User: What chemical problem does this site on an Arc family DNA-binding protein from Acetobacteraceae pose for an antibody Fv?

Target: MATDDVQFRIRLNPHLKSRLENIAEEEGRSLNAEIARRLESSLDSFRYTKRDEWIDRLSGLNEWLLEIDEQMRRFSLMLPEVSSRPDMEKLLRPIIIAKMASLQKERDRLCDEEIHIRSKIRAYDNH

Starting Fv: VH: QVQLKQSGPGLVQPSQSLSITCTVSGFSLTDYYVHWVRQSPGKGLEWLGVIFNNGNTTYNTPFTSRLSINKDNSKSQVFFKMNSLQSNDTAIYYCARENIDDPGNLDYWGQGTLVTVSA VL: DILLTQSPVILSVSPGERVSFSCRASQSVSSFLHWYQQRTNGSPRLLIKYASRSADGIPSRFSGSGSGTDFTLSINSVESEDIADYYCQQGDSDPLTFGAGTKLELK

Folding the sequences together gives this model.
Amino acid sequence: MATDDVQFRIRLNPHLKSRLENIAEEEGRSLNAEIARRLESSLDSFRYTKRDEWIDRLSGLNEWLLEIDEQMRRFSLMLPEVSSRPDMEKLLRPIIIAKMASLQKERDRLCDEEIHIRSKIRAYDNH
Amino acid sequence: QVQLKQSGPGLVQPSQSLSITCTVSGFSLTDYYVHWVRQSPGKGLEWLGVIFNNGNTTYNTPFTSRLSINKDNSKSQVFFKMNSLQSNDTAIYYCARENIDDPGNLDYWGQGTLVTVSA
Amino acid sequence: DILLTQSPVILSVSPGERVSFSCRASQSVSSFLHWYQQRTNGSPRLLIKYASRSADGIPSRFSGSGSGTDFTLSINSVESEDIADYYCQQGDSDPLTFGAGTKLELK
């Protein structure tokens, strides 16, 4: 028997303790074994969920980046058409330039977030 | 000032081993990843592998059976060893640094070590 | 492995001209595309990271653009010290891969 377990004390609501005792007896385990099993399962679930959260966020970022890039492409195609008409150039060109600048700033912010998330995943996977 | 300085092995006989030491300064090996990349006329720039800050390694698939990367954090040294060299392993070998917080690019490179495998 | 195709193989320009280098990826690399300069007998030098971000100490005449699969490095006014080989590299997935390079030379 290898015993590297440590001891500590916690306070439990008496009803919670009774529920755990009943479950442990039903499953043929000690109270300590039932608590340890549930804590270990909880930690595994939390750890798995954190990486999954990062992956889900990354997927959402990539979808948003594609939308921004498509909008940027459309504006860049409009500039020659607007510039070829003096009446439209004076009115619309400054608006298109301002919208493209705003899109670029949002793109930079999303890229920063993607870089951060990828560095977290890379560190997590190689720990 | 960040520097990566490489030892220079020179001429190697076929089937022999190559060893290169990359000595770093201006940063700690516990805070950065170190990559190895080679450059040859036939294949250009070719990624070989990486050693992570914790000492874990990943190798490019063709090299997994004959490549070993190790380090000594206290000496600021990374060790590259490749076995069973052939003539097509003739190349300039580089060590290069990856910033953990800025993944995927190599911001500082060693001076390179020319390795010639005799025909 | 992600293939990076650089074009053209050689660019010949006069000093002061604008020049552009092309890199295409065989699949999306998002913005994880980086550019390096290598002078004769020198090591690669990081110029542009994440498609459009200047590395430390890089002159403002260098700029980059693109995302997904199509990327461009530009020099808005070429200087004689810019004579070098230029490589793109993707950092999206292992193994890291490099383009075959574009040589910049003066007319």
């Amino acid at each position: 028997m290898a015993t590297d377990d440590v001891q500590f004390r916690i306070r439990l609501n008496p009803h919670l303790k009774s529920r755990l005792e009943n479950i442990a007896e039903e499953e043929g385990r000690s109270l300590n074994a039932e608590i340890a099993r549930r804590l270990e399962s909880s930690l595994d679930s939390f750890r798995y969920t954190k990486r999954d959260e990062w992956i889900d966020r990354l997927s959402g970022l990539n979808e948003w980046l594609l939308e921004i890039d498509e909008q940027m492409r459309r504006f860049s195609l409009m500039l020659p058409e607007v510039s070829s008409r003096p009446d439209m150039e004076k009115l619309l060109r400054p608006i298109i330039i301002a919208k493209m600048a705003s899109l670029q700033k949002e793109r930079d912010r999303l890229c920063d977030e993607e870089i951060h998330i990828r560095s977290k995943i890379r560190a997590y996977d190689n720990h | 000032q960040v520097q990566l300085k490489q030892s220079g092995p020179g001429l190697v006989q076929p089937s022999q081993s190559l060893s290169i030491t990359c000595t770093v300064s201006g940063f700690s090996l516990t805070d950065y990843y170190v990559h190895w990349v080679r450059q040859s006329p036939g294949k250009g720039l070719e990624w070989l592998g990486v050693i992570f800050n914790n000492g874990n390694t990943t190798y490019n698939t063709p090299f997994t059976s004959r490549l070993s990367i190790n380090k000594d954090n206290s000496k600021s040294q990374v060790f590259f060893k490749m076995n069973s060299l052939q003539s097509n392993d003739t190349a300039i070998y580089y060590c290069a640094r990856e910033n953990i917080d800025d993944p995927g690019n190599l911001d500082y490179w060693g001076q390179g070590t020319l390795v010639t495998v005799s025909a | 492995d992600i293939l990076l195709t650089q074009s053209p193989v050689i660019l010949s320009v006069s000093p002061g001209e604008r020049v552009s280098f092309s890199c295409r990826a065989s699949q999306s690399v998002s913005s994880f595309l980086h550019w390096y300069q290598q002078r004769t007998n020198g090591s690669p030098r990081l110029l542009i990271k994440y498609a459009s971000r200047s590395a430390d100490g890089i002159p403002s005449r260098f700029s980059g653009s693109g995302s997904g699969t199509d990327f461009t490095l530009s020099i808005n006014s070429v200087e004689s010290e810019d004579i070098a080989d230029y490589y793109c590299q993707q950092g999206d997935s292992d193994p890291l891969t490099f383009g075959a390079g574009t040589k910049l030379e003066l007319k």

Model: The site is mostly helical and mixes acids and arginines with a few nonpolar side chains, so a binder must cover greasy patches without stranding nearby charges. All structures and binding effects here are inferred by computation, not observed.

Numbering is sequential along each chain. H: and L: mark the antibody's heavy and light chains, and unprefixed residues belong to the target. Each round is compared with the baseline, the best design so far.

User: Would the replacements H:F52->L + L:D92->W be a gain or a loss for binding?

Model: A large predicted loss. H:F52 in CDR-H2 rests against R122 and N126, while L:D92 in CDR-L3 holds R118 through a salt bridge and a backbone hydrogen bond. The variant gives up both a ring and a charge and has no reliable placement, so the blame cannot be divided.

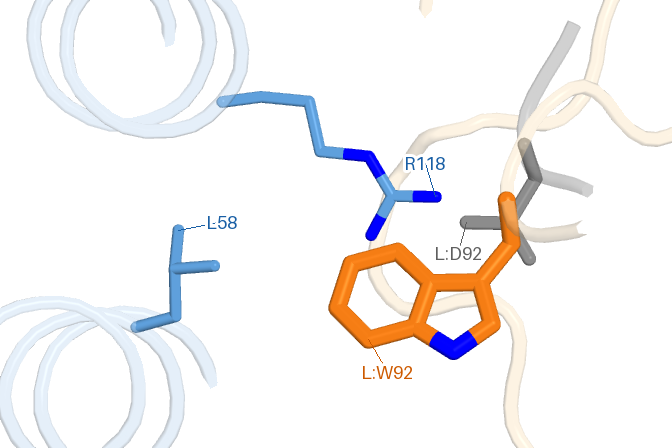
L:D92->W beside L58 and R118, with the old side chain gray, the new one orange and target residues blue. The close-ups each come from a single predicted structure, whose polar contacts are dashed; the text counts only contacts that most of the models share.

User: Tell me whether H:F52->L + L:S30->Q gains or loses affinity.

Model: It loses a great deal of predicted affinity. L:S30 in CDR-L1 hydrogen-bonds to E114, and the longer glutamine may not fit there. The binding mode becomes uncertain. Sharing H:F52->L with the previous round makes that leucine a suspect, without isolating it.

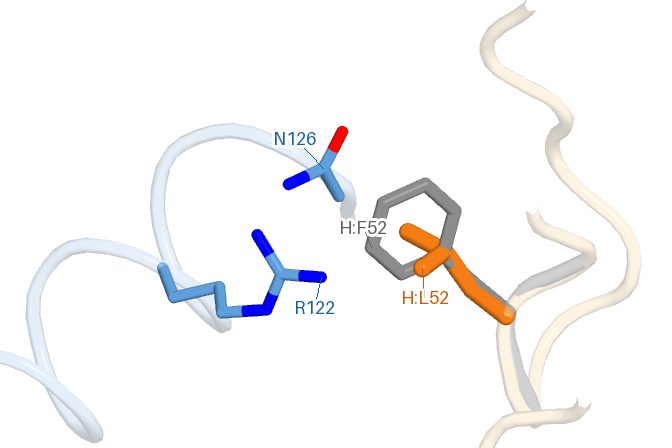
H:F52->L overlaid on the baseline pose, near R122 and N126.

User: What does H:I100->L + L:F32->K do to binding?

Model: It sharply weakens predicted binding. H:I100 in CDR-H3 only grazes S119, whereas L:F32 in CDR-L1 lies across E114, I115 and R118. Swapping that broad ring for a flexible cation seems the likelier cause, though both replacements arrive together and no dependable complex emerges.

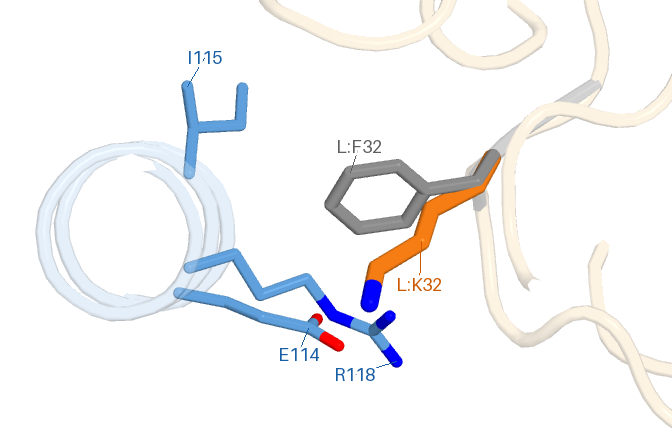
L:F32->K overlaid on the baseline pose, among E114, I115 and R118.

User: Would L:Y50->I be a gain or a loss?

Model: A large loss in the model. This CDR-L2 tyrosine covers I115. Isoleucine is hydrophobic but shorter and branched, and the Fv no longer settles convincingly, suggesting that shape matters here beyond greasiness.

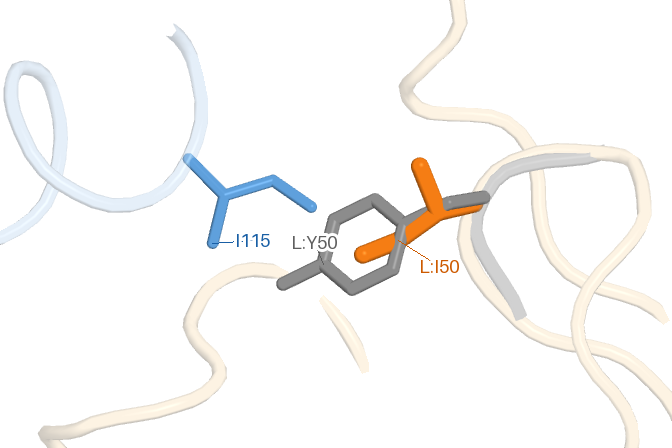
L:Y50->I overlaid on the baseline pose, beside I115.

User: Does H:F52->R + L:R53->K gain or lose affinity?

Model: It loses heavily in computed affinity, with no trustworthy placement. L:R53 in CDR-L2 forms a salt bridge with D112 and a hydrogen bond to the D108 backbone. Lysine keeps the charge but lacks arginine's forked set of donors, while H:R52 would put a positive charge near R122. Either could hurt.

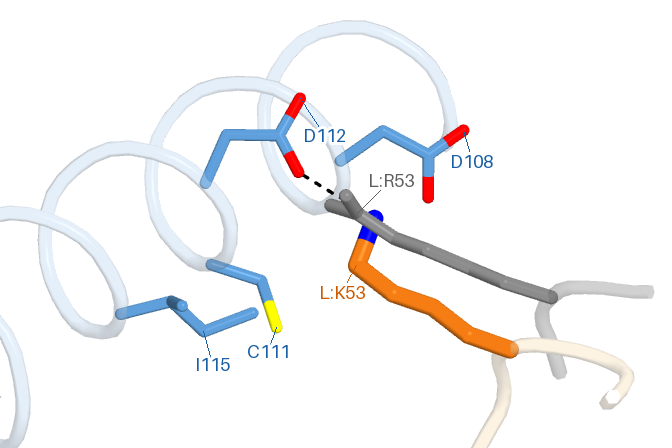
L:R53->K with D108, C111, D112 and I115.

User: What does H:F52->W + L:L96->F do to binding?

Model: It strengthens predicted binding, and this pair becomes the baseline. H:W52 keeps the packing against R122 and N126 and adds a hydrogen bond to N126, something phenylalanine's ring cannot offer. In CDR-L3, L:F96 reaches R122, where leucine has no steady contact. Aromatic faces suit arginine's flat, charged tip, but this round cannot apportion credit.

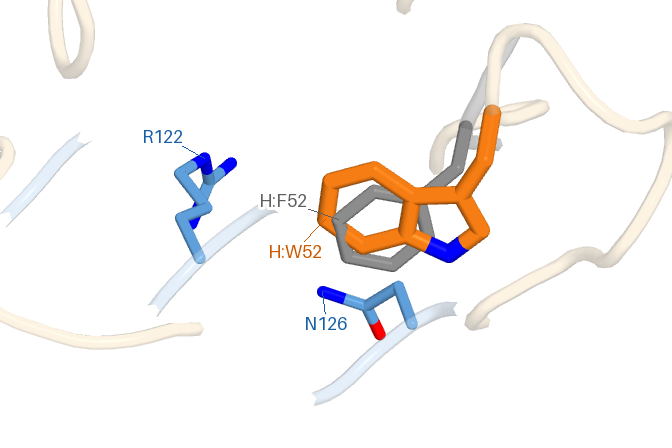
H:F52->W beside R122 and N126.

User: Would L:Y50->W be a gain or a loss?

Model: A large predicted loss, leaving the docking uncertain. Tryptophan is aromatic but bulkier than tyrosine and lacks its hydroxyl. Since isoleucine also fares badly, the space over I115 appears to favor tyrosine's particular shape.

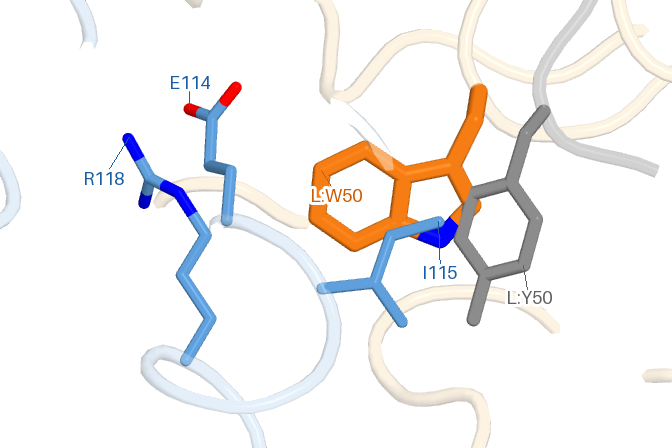
L:Y50->W with E114, I115 and R118.

User: Tell me whether L:D94->Q gains or loses affinity.

Model: It loses predicted affinity. In the current baseline, this CDR-L3 aspartate forms a salt bridge with R122. Glutamine still hydrogen-bonds there, but a neutral amide is probably a poorer partner for arginine than a carboxylate.

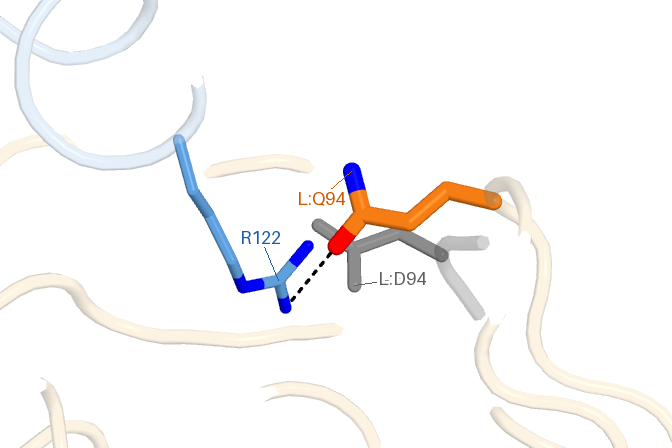
L:D94->Q beside R122.

User: What does H:E98->F do to binding?

Model: It greatly weakens modelled binding, and no clear arrangement remains. H:E98 in CDR-H3 both presses against R122 and pairs with its charge. With rings already around that arginine, another apparently cannot substitute for the acid, and may crowd the site.

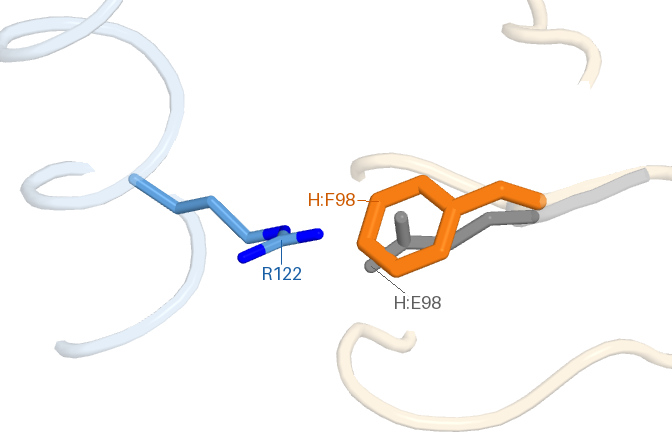
H:E98->F overlaid on the baseline pose, next to R122.

User: Would L:R53->Q be a gain or a loss?

Model: A predicted loss. The D112 salt bridge and the bond to the D108 backbone both disappear, and glutamine merely brushes D112 and I115. This acidic stretch seems to want arginine's combination of reach, charge and donors.

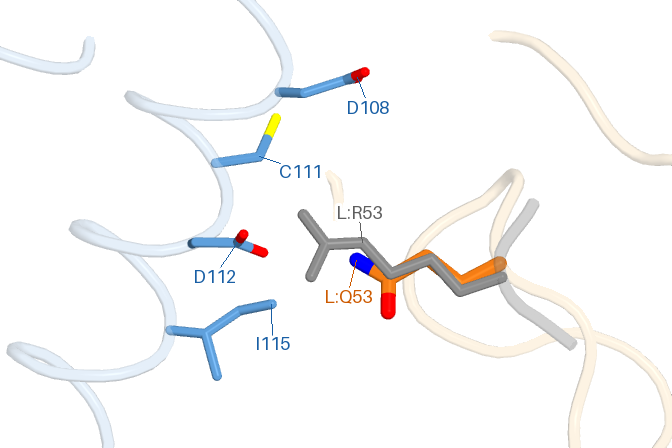
L:R53->Q with D108, C111, D112 and I115.

User: Does L:D94->A gain or lose affinity?

Model: It loses much of its predicted affinity, and its placement becomes unreliable. Alanine offers R122 neither a charge nor a side-chain hydrogen bond. The order of aspartate, then glutamine, then alanine fits a position that rewards stronger polar pairing.

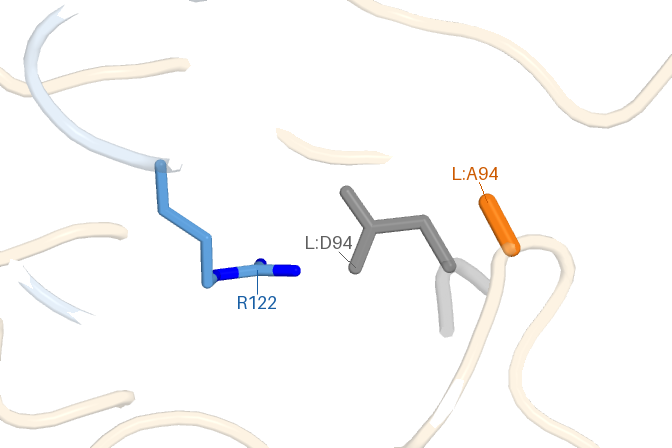
L:D94->A near R122.

User: What does H:D102->E do to binding?

Model: It strengthens computed binding and joins the baseline. This CDR-H3 residue keeps its charge and grows by one methylene, yet only skims I115 before and after. The contacts do not explain the gain.

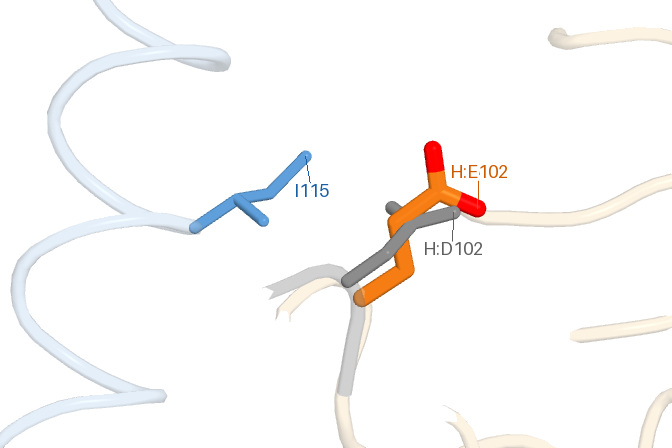
H:D102->E near I115.

User: Would H:D101->T + L:S30->A be a gain or a loss?

Model: A loss in the prediction. In CDR-H3, H:T101 lightly touches I115 and S119, just as the aspartate does. L:A30 gives up the hydrogen bond to E114 and only brushes it and N62. That missing bond or the removed heavy-chain charge could be responsible.

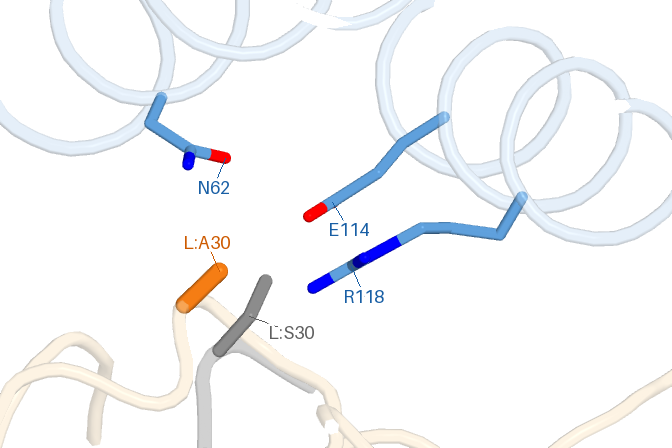
L:S30->A with N62, E114 and R118.

User: Tell me whether H:D101->S + H:P103->E gains or loses affinity.

Model: It loses substantially in predicted affinity, with no well-defined complex. H:P103 sits against S119, and its ring restricts the CDR-H3 backbone, so glutamate may loosen the loop. However, H:D101 again loses its charge, and the two effects cannot be separated.

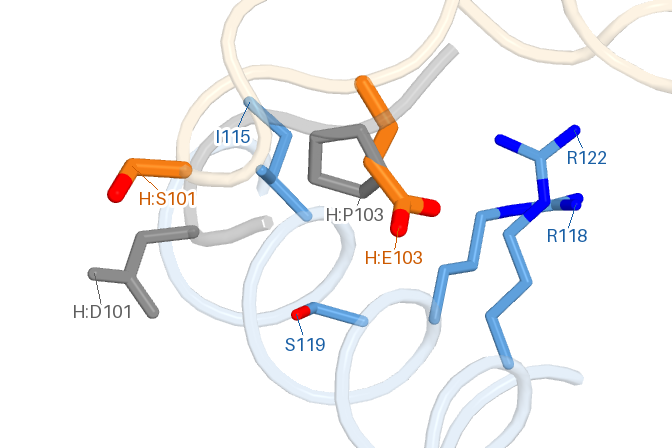
H:D101->S + H:P103->E with I115, R118, S119 and R122.

User: What does L:F96->L do to binding?

Model: Nothing notable; predicted binding holds about steady, and the baseline keeps L:F96. Restoring leucine removes the steady contact with R122 at little apparent cost. That suggests H:W52 supplies most of the gain from their joint round.

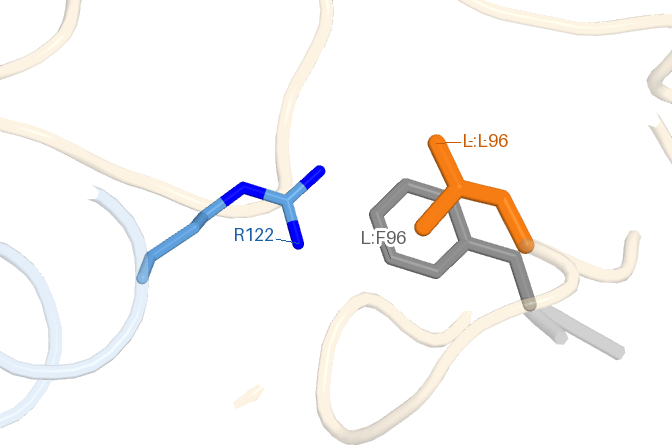
L:F96->L near R122.

User: Would L:S31->F be a gain or a loss?

Model: A predicted gain, and it enters the baseline. This CDR-L1 serine hydrogen-bonds to R107 in the starting design but by now only grazes R107 and C111. Phenylalanine spreads over L65, C111, E114 and I115. Burying that largely nonpolar patch plausibly outweighs the accompanying loss of the hydrogen bond between L:S30 and E114.

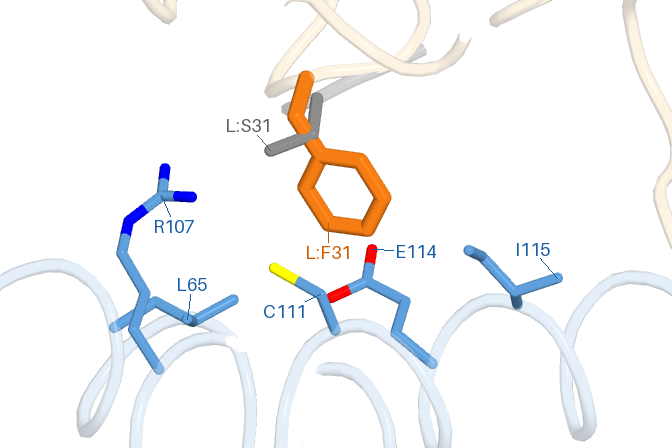
L:S31->F with L65, R107, C111, E114 and I115.

User: Which design comes out best overall?

Model: The one carrying H:F52->W + H:D102->E + L:S31->F + L:L96->F. Its predicted binding is far better than the starting design's, although the modelled interface is only moderately certain.

Final Fv: VH: QVQLKQSGPGLVQPSQSLSITCTVSGFSLTDYYVHWVRQSPGKGLEWLGVIWNNGNTTYNTPFTSRLSINKDNSKSQVFFKMNSLQSNDTAIYYCARENIDEPGNLDYWGQGTLVTVSA VL: DILLTQSPVILSVSPGERVSFSCRASQSVSFFLHWYQQRTNGSPRLLIKYASRSADGIPSRFSGSGSGTDFTLSINSVESEDIADYYCQQGDSDPFTFGAGTKLELK

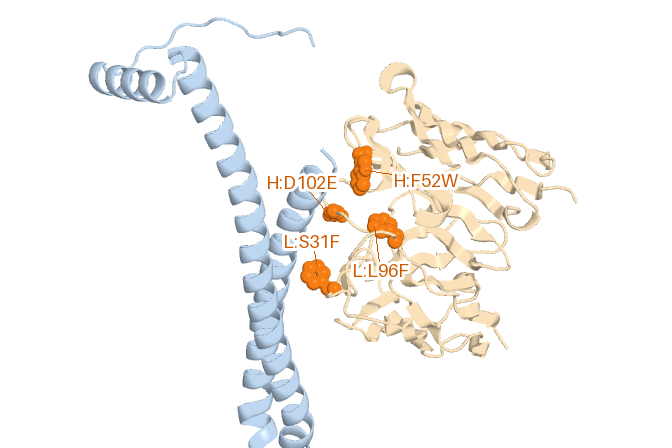
The whole final complex, with the target pale blue, the binder pale orange and side chains that differ from the start as orange spheres.

User: What does this target want from a binder?

Model: The predictions favor surrounding R122 with both acids and rings. H:E98 and L:D94 supply the charge, while H:Y33 and H:W52 supply packing, with the tryptophan also lying against N126. L:F96 appears optional. Nearby, H:N54 and H:N56 hydrogen-bond to the backbone of the N126 and H127 end of the target.

Around I115, the predictions favor fitted aromatics: tyrosine at L:50 and phenylalanine at L:31, which extends coverage to L65 and C111. L:R53 serves D112 and the D108 backbone, and glutamate is preferred over aspartate at H:102 for unclear reasons. L:F32, the R118 partner L:D92 and H:P103 look worth keeping, though they are changed only in paired replacements.

The predictions argue against neutralizing the salt bridges to R122 or D112, exchanging L:Y50 for a branched or bulkier side chain, and, less certainly, putting leucine or arginine at H:52. Added bulk looks most useful where it covers open target surface without displacing a charged partner.